# A minibinder interface with the antidote protein HigA

The starting design was a 65-residue minibinder modelled against a HigA-family addiction module antidote protein from Paracoccaceae. All structures here were predicted, and the binding outcomes were computed from them rather than measured.

Target sequence, possibly one domain of the protein: MLQTLNSPTITEALDPVHPGEVLAEEFLAPKGLSAAALARHIGVPANRVSEIVAGRRAITGDTALRLAAAFGTSAEFWMGLQMRWELAVAARRGVGEVGPL

Starting binder: MAWRRIEIPRADYDEIAARGMFAIVTDPNGTRYEVVGVDEVRDLAYLQDIDTGERVVARAKADDR

The predicted pose of the binder on its target:
Amino acid sequence: MLQTLNSPTITEALDPVHPGEVLAEEFLAPKGLSAAALARHIGVPANRVSEIVAGRRAITGDTALRLAAAFGTSAEFWMGLQMRWELAVAARRGVGEVGPL
Amino acid sequence: MAWRRIEIPRADYDEIAARGMFAIVTDPNGTRYEVVGVDEVRDLAYLQDIDTGERVVARAKADDR
């Protein structure tokens, strides 16, 4: 049985997962598909996909919809990965002391 | 980095999907994972071991109820 802690415990994990890593390793690599080929297929500039794969570019809603169509995922899958990444990075950096209003 | 693949019971997958990202789940061996993503179309849960960073993708068993 799994035990779930509903705490928003975003740990300072050694290596938070960027959505581009998932795209490259779980979607592109199994199909033998390059970033450039994917970019052509989904109708975006070639560097958009390559920069996402490299971890330098965020997945936007537009890109998430295109990836969902191409790979048969939900768009929410991609946006969720991006959201978690952004929160993990911001939490590691810290935002100082912000109390409740 | 490569994702280790495992299969899990449907009920365990459903619990992970219901909790969503940021949830901490523990396997029977005591290993703790954070849910980093859930693909509800393919019934895949993307997990990261919070102690080692290991990437694991858990597939719900395909058996349909």
């Amino acid at each position: 049985m799994l035990q779930t802690l509903n705490s928003p415990t975003i740990t300072e994990a050694l290596d938070p997962v960027h959505p581009g890593e998932v795209l490259a390793e779980e979607f592109l690599a199994p199909k033998g598909l390059s970033a450039a080929a994917l970019a052509r297929h989904i109708g975006v500039p070639a560097n958009r996909v390559s920069e996402i794969v490299a971890g330098r570019r965020a997945i936007t809603g537009d890109t998430a919809l295109r990836l969902a169509a191409a790979f048969g995922t939900s768009a929410e899958f991609w946006m969720g990965l991006q959201m978690r990444w952004e929160l993990a990075v911001a939490a590691r950096r810290g935002v100082g002391e912000v109390g409740p209003l | 980095m490569a994702w280790r693949r495992i299969e899990i019971p449907r009920a365990d997958y459903d619990e992970i999907a219901a909790r969503g990202m940021f949830a901490i789940v523990t396997d029977p061996n005591g290993t703790r994972y954070e849910v980093v993503g859930v693909d509800e179309v393919r019934d895949l849960a993307y997990l990261q071991d919070i102690d080692t960073g290991e990437r694991v993708v858990a597939r719900a068993k395909a058996d349909d109820r």

The binder laid its strands and loops across the target's helices. Its Trp3, Arg5 and Arg55 faced an acidic stretch running from target Asp15 to Glu26, and its Tyr46 rested against target Glu26 and Phe77. Binder Met21, Phe22, Glu34 and Val36 met the helix carrying target Arg84, while Ile16, Arg19, Ile24 and Val25 of the binder lay along the target's N-terminal tail.

## The acidic stretch and neighbouring phenylalanines

Trial 1 changed binder Val41 to Ala and Tyr46 to Asp, and predicted affinity decreased sharply. The valine had touched target Thr73, and the tyrosine had covered target Glu26 and Phe77. The variant could not be placed reliably. Losing a ring and putting a carboxylate beside Glu26 may have been costly, though the shorter residue at 41 could have contributed.

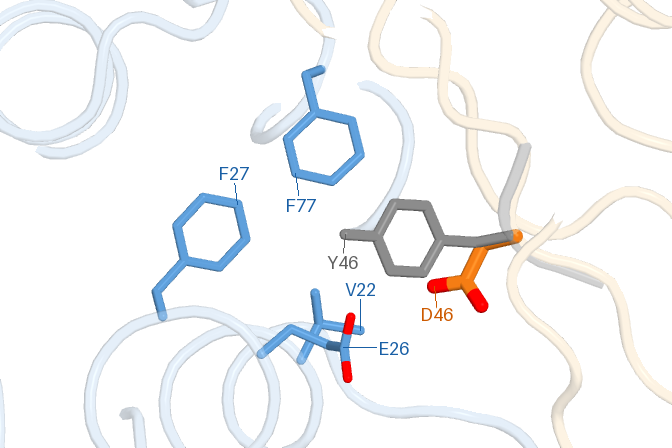
Binder Tyr46 (old side chain, gray) to Asp (new, orange), overlaid on the earlier pose, with target Val22, Glu26, Phe27 and Phe77 in blue. Throughout, dashed lines are the polar contacts of just the one model drawn; the description keeps to bonds found in a majority of the models.

In trial 2, binder Gln48 to Gly and Arg55 to His decreased predicted affinity. Both original residues had hydrogen-bonded to the backbone of target Asp15, and the arginine had also formed salt bridges with Asp15 and Glu21 and leaned on Val17. Their replacements only grazed the target, and binder Trp3 lost much of its packing. The shorter residues probably lacked the reach this site needed.

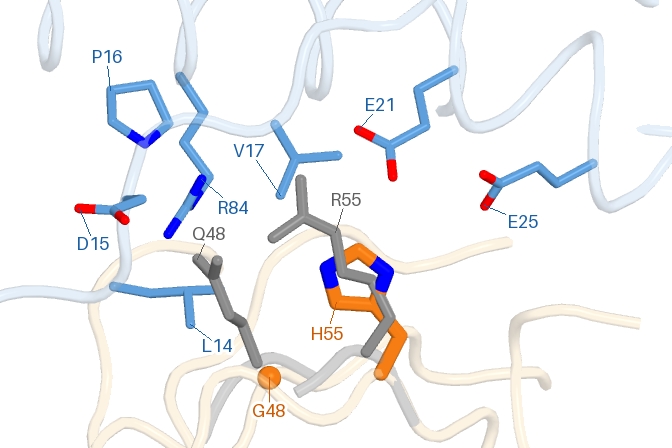
Binder Arg55 to His and Gln48 to Gly, near target Leu14, Asp15, Val17 and Glu21.

Trial 3 paired binder Arg42 to Lys with Arg55 to Tyr, giving a large decrease in predicted affinity. Arg42 had lain against target Phe27. No dependable pose emerged, but tyrosine cannot supply the positive charge that Arg55 had offered target Asp15 and Glu21, which may be part of the reason.

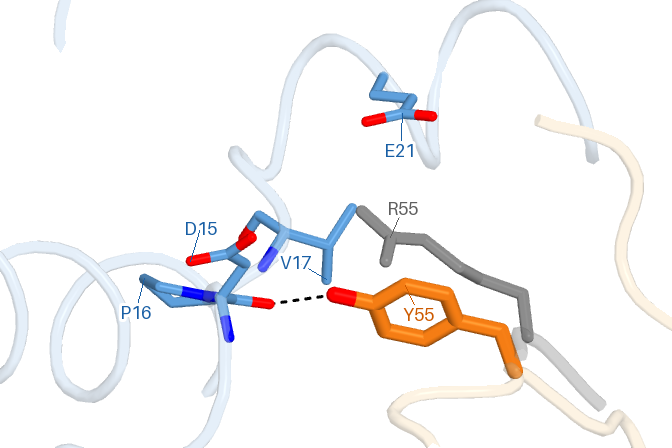
Binder Arg55 to Tyr, with target Asp15, Pro16, Val17 and Glu21.

With binder Trp3 to Asn and Arg5 to His in trial 4, predicted affinity decreased steeply. The tryptophan had spanned target Val17, Val22, Glu25 and Glu26, and the arginine had formed a salt bridge with Glu26. The new placement was uncertain, plausibly because a broad packing surface and a complementary charge were removed together.

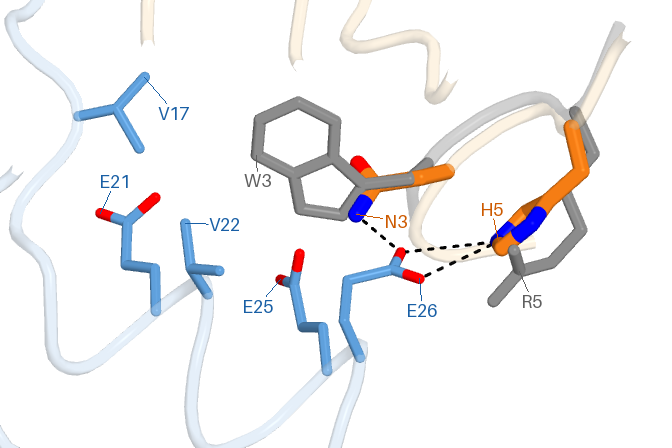
Binder Trp3 to Asn and Arg5 to His, beside target Val17, Val22, Glu25 and Glu26.

Binder Tyr46 to Arg and Arg55 to Gln, in trial 5, greatly decreased predicted affinity. There was no trustworthy complex to inspect. The changes removed the ring beside target Phe77 and the charge facing target Asp15 and Glu21, and a new arginine at 46 apparently could not compensate.

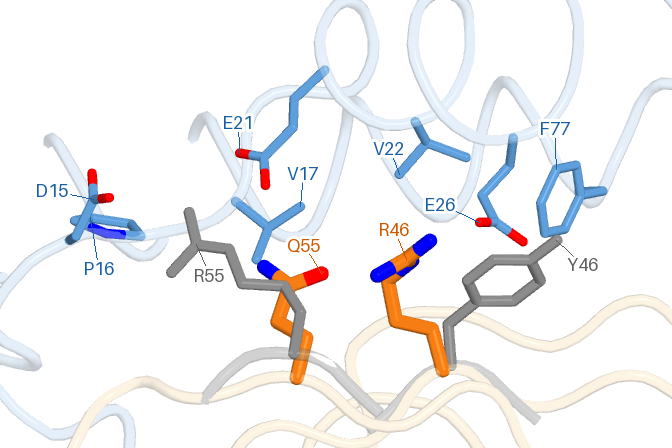
Binder Arg55 to Gln and Tyr46 to Arg, overlaid on the earlier pose, with target Asp15, Glu21, Glu26 and Phe77.

## The binder's strands and the target's tail

Trial 6 took binder Val36 to Gln and Arg42 to Tyr, and predicted affinity decreased. Position 36 shifted from target Arg84 to Val17, while position 42 exchanged packing against target Phe27 for a hydrogen bond to the Phe71 backbone. Binder Phe22 and Glu34 gained some packing, but Trp3 lost its hydrogen bond to target Glu25. The new contacts seem to have been worth less than the old.

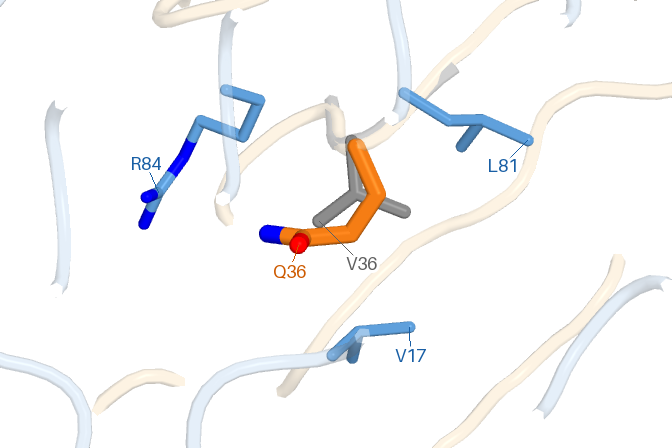
Binder Val36 to Gln, among target Val17, Leu81 and Arg84.

After binder Asp12 to Phe and Val57 to Asn in trial 7, predicted affinity decreased. Both positions had scarcely reached the target. Now the phenylalanine rested on target Leu2, the asparagine hydrogen-bonded to target Glu26, and binder Gln48 met target Leu14. These gains did not explain the outcome.

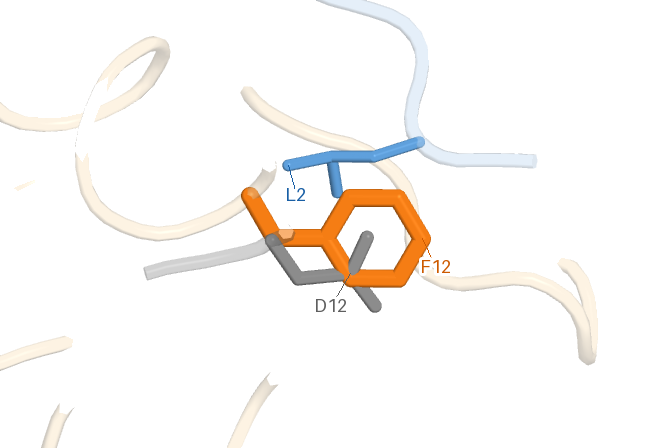
Binder Asp12 to Phe, next to target Leu2.

Trial 8, binder Arg42 to Gln with Tyr46 to Trp, also decreased predicted affinity. The glutamine left target Phe27 for backbone hydrogen bonds with Phe71 and Gly72. The larger ring kept target Glu26 and Phe77 and added Val22 and Phe27. However, binder Trp3 let go of target Glu25, and binder Arg55 lost its salt bridge to Asp15, so the local gains may have come at the expense of the acidic stretch.

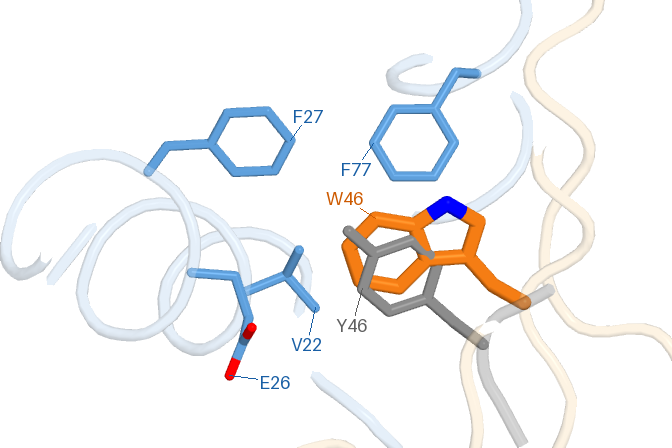
Binder Tyr46 to Trp, with target Val22, Glu26, Phe27 and Phe77.

In trial 9, binder Trp3 to Arg and Arg19 to Leu left predicted affinity essentially unchanged. The new arginine gave up the ring's contacts with target Val17 and Val22, but stayed against Glu26 and formed salt bridges with Glu21 and Glu25. Charge pairing probably made up for the lost packing. Leu19 sat on target Thr4, as its predecessor had. The starting design remained the current lead.

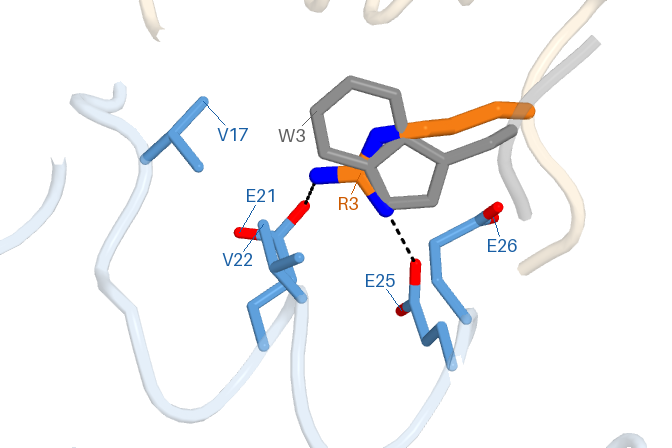
Binder Trp3 to Arg, facing target Val17, Glu21, Glu25 and Glu26.

Trial 10 combined binder Trp3 to Asn with Thr26 to Tyr, and the decrease in predicted affinity was large. Thr26 had only brushed the start of the target's tail, and the variant had no reliable placement. As in trial 4, asparagine may have been too small to cover the tryptophan's site, although crowding by the tyrosine was also possible.

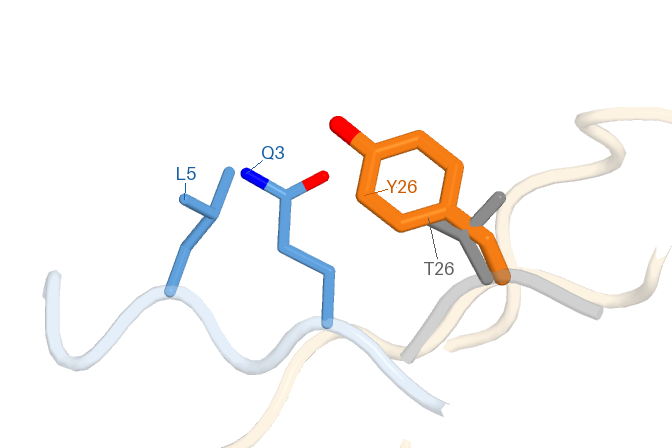
Binder Thr26 to Tyr, overlaid on the earlier pose, near target Gln3 and Leu5.

Changing binder Trp3 to Lys and Arg55 to Phe in trial 11 decreased predicted affinity severely. Both original residues had gripped target Val17 and nearby acids, and the new contacts could not be established. Since a positive residue at 3 had been tolerated in trial 9, losing Arg55 was a plausible cause, though lysine need not behave like arginine.

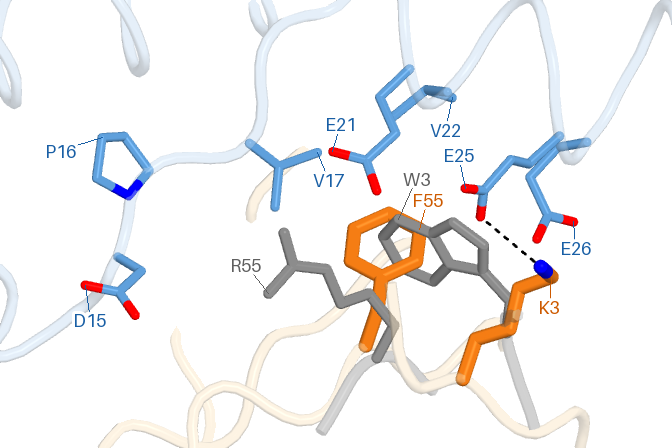
Binder Trp3 to Lys and Arg55 to Phe, with target Asp15, Val17, Glu21, Glu25 and Glu26.

## Around target Arg84 and the Asp15 loop

Trial 12 changed binder Arg19 to Ile and Glu34 to Lys, and predicted affinity held about level. Ile19 kept the contact with target Thr4. Lys34 hardly met the target, so the salt bridge to Arg84 disappeared. Binder Phe22 and Val36 also left that arginine, while the backbone of binder Val35 gained a hydrogen bond to it. The salt bridge thus appeared dispensable. Neither change was carried forward.

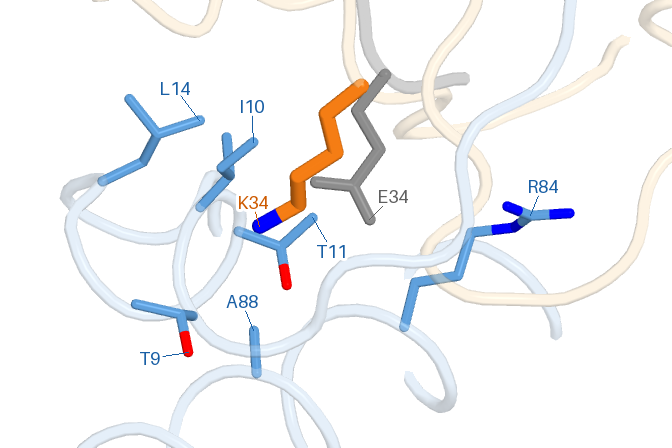
Binder Glu34 to Lys, near target Thr11, Arg84 and Ala88.

Binder Glu15 to Asn and Gln48 to Ile decreased predicted affinity in trial 13. Binder position 15 lost only a marginal contact with target Thr4. Ile48 settled against target Val17, but its side chain could not hydrogen-bond to the backbone of target Asp15. Binder Arg55 also lost its Asp15 salt bridge and Val17 packing, suggesting that the glutamine had helped organize this patch.

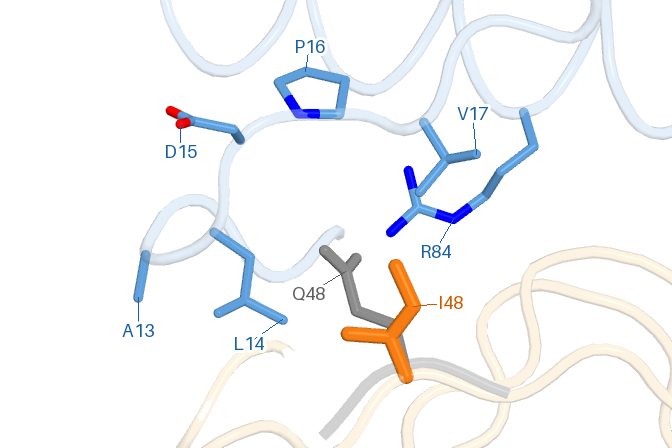
Binder Gln48 to Ile, beside target Leu14, Asp15, Val17 and Arg84.

Trial 14 introduced binder Phe22 to Tyr and Arg55 to Ser, with a decrease in predicted affinity. The phenylalanine had contacted target Ile10, Met83, Arg84 and Leu87, whereas tyrosine kept only Arg84. Serine fell short of the acids that Arg55 had paired with. Either a hydroxyl in a largely nonpolar site or the missing salt bridges could have been responsible.

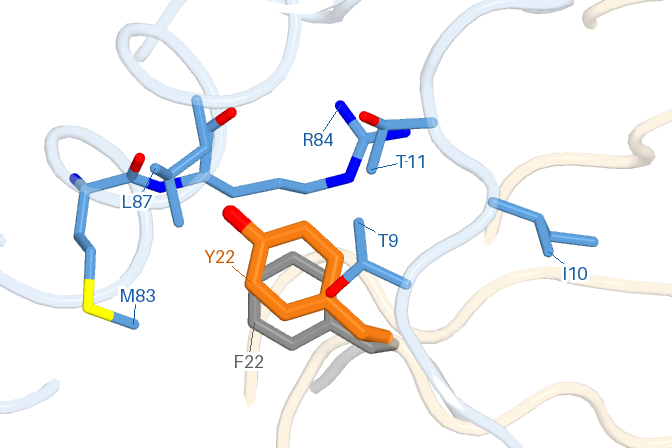
Binder Phe22 to Tyr, among target Ile10, Met83, Arg84 and Leu87.

When trial 15 changed binder Tyr46 to His and Gln48 to Lys, predicted affinity decreased sharply. No convincing bound arrangement was found. Histidine, smaller and more polar than tyrosine, may have covered target Phe77 poorly, and lysine may not have reproduced the glutamine's bond to the backbone of target Asp15.

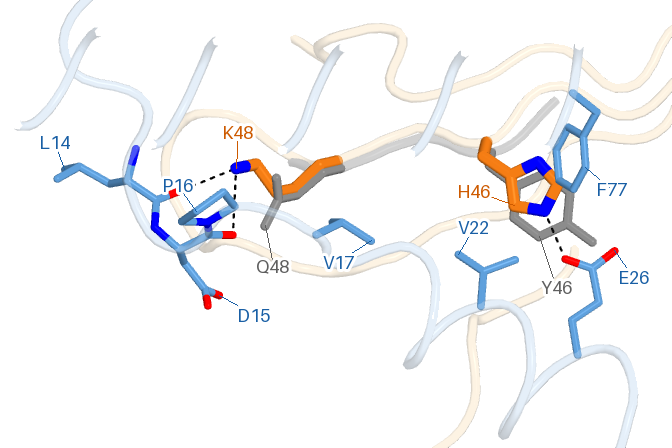
Binder Gln48 to Lys and Tyr46 to His, with target Asp15, Val17, Glu26 and Phe77.

In trial 16, binder Arg19 to Lys and Arg55 to Gln brought a decrease in predicted affinity. Lys19 stayed on target Thr4 and added a hydrogen bond to Asn6, although binder Val25 left target Leu2. Gln55 made just a hydrogen bond to target Glu21, without the arginine's salt bridges or Val17 packing. A neutral donor seemed an incomplete substitute for the charge.

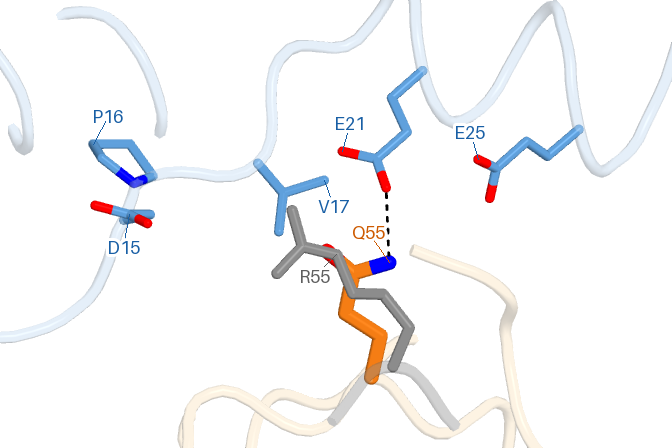
Binder Arg55 to Gln, facing target Asp15, Val17, Glu21 and Glu25.

Trial 17 changed binder Met1 to His and Phe22 to Leu, and predicted affinity increased. His1 kept the hydrogen bond from its backbone to target Glu25 and added bonds to Asp15 and Glu21. Leu22 retained only target Ile10 from the ring's contacts, and binder Val25 left target Leu2. The histidine's fit to the acidic stretch was a plausible source of the gain, but neither change was tested alone. Both were kept, and this variant became the current lead.

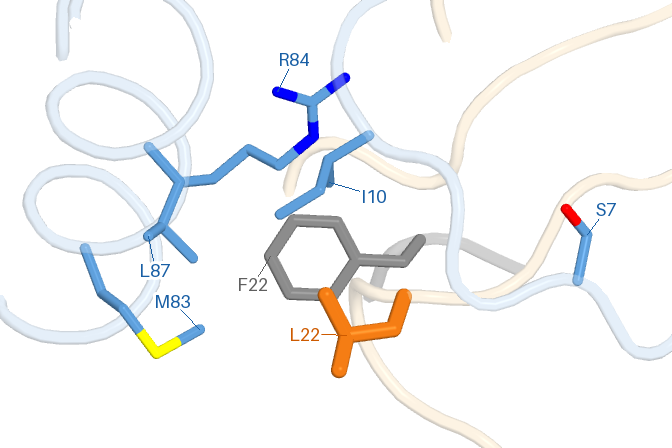
Binder Phe22 to Leu, with target Ile10, Met83, Arg84 and Leu87.

## The target's Phe77 helix and N-terminus

Added to the current lead in trial 18, binder Met21 to Val and Gly37 to Ser increased predicted affinity. Val21 preserved the packing against target Gly80 and Met83 and extended it to Arg84. Where the glycine had just skimmed target Leu81, serine fitted against Phe77, Gly80 and Leu81 and hydrogen-bonded to the Phe77 backbone. Nearby, binder Asp39 gained packing with target Thr73 and hydrogen bonds to Ser74.

Some contacts lapsed, including binder Trp3 with target Val22 and the bond from binder Arg55 to the Asp15 backbone. Compact side chains may have suited the close approach allowed by target Gly80, though their separate contributions were unknown. Both changes were carried into the current lead.

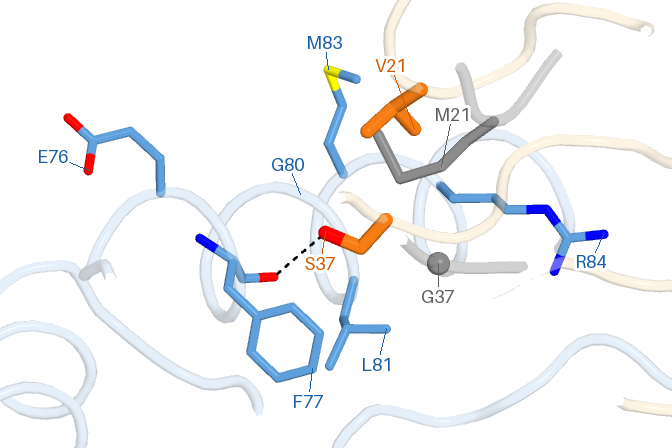
Binder Met21 to Val and Gly37 to Ser, along target Phe77, Gly80, Leu81, Met83 and Arg84.

Trial 19, binder Asp12 to Ser with Glu15 to Ala, made no appreciable difference to predicted affinity. Neither acid had a persistent target contact in the current lead. Ser12 only grazed target Met1 and Leu2, and Ala15 made no lasting contact, consistent with both positions being peripheral. The changes were not kept.

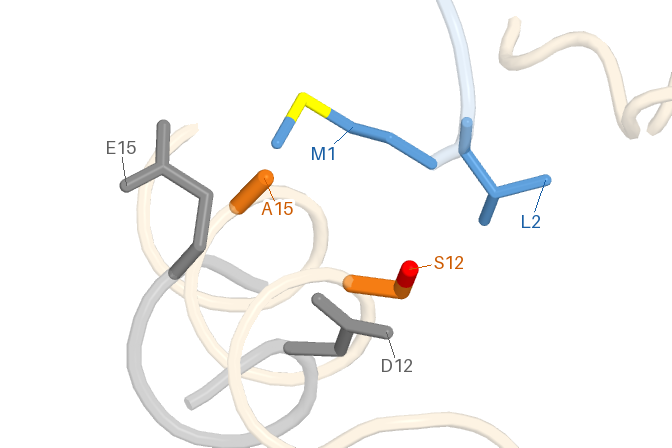
Binder Asp12 to Ser and Glu15 to Ala, with target Met1 and Leu2.

## The whole interface

The best design came from trial 18 and carried Met1 to His, Met21 to Val, Phe22 to Leu and Gly37 to Ser. Its predicted affinity was far higher than that of the starting design, and its interface was modelled with confidence.

Final binder: HAWRRIEIPRADYDEIAARGVLAIVTDPNGTRYEVVSVDEVRDLAYLQDIDTGERVVARAKADDR

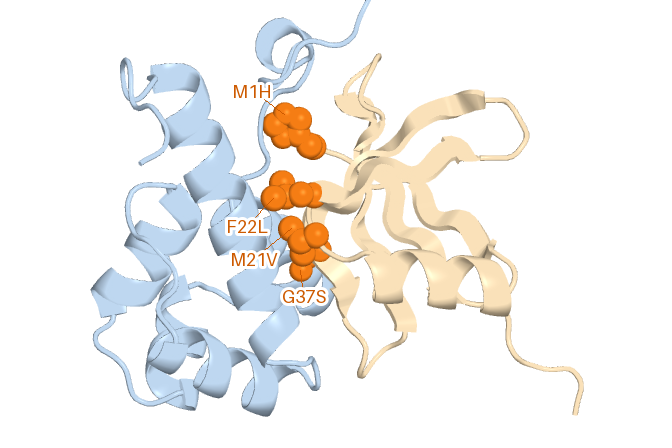
The final complex, with the target in pale blue, the binder in pale orange and side chains that differ from the start as orange spheres.

Along the target's acidic stretch, the predictions favored hydrogen-bond donors, positive charge and broad packing. In the final model, binder His1 bonded to target Glu21 and Glu25, Arg5 paired with target Glu26, and Arg55 paired with target Glu21 and Glu25. Binder Gln48 bonded to target Arg84 and the Asp15 backbone. Binder position 3 accommodated tryptophan or arginine, both large side chains able to pack and donate hydrogen bonds.

Against the target's Phe77 helix, the predictions favored tyrosine at binder position 46, aliphatic residues at 21 and 22, and a small hydrogen-bonding residue at 37. Binder Leu22 ended up against target Arg84 and Leu87, while binder Asp39, Val41 and Arg42 covered the adjoining loop around target Thr73.

The predictions argued against replacing binder Arg55, Gln48 or Tyr46, or putting asparagine at position 3. Every such variant had lower predicted affinity, although each also carried a second change. Changes facing the target's tail brought no predicted gain in the pairs tried, and extra contacts did not reliably help, particularly when the hold on the acidic stretch loosened with them.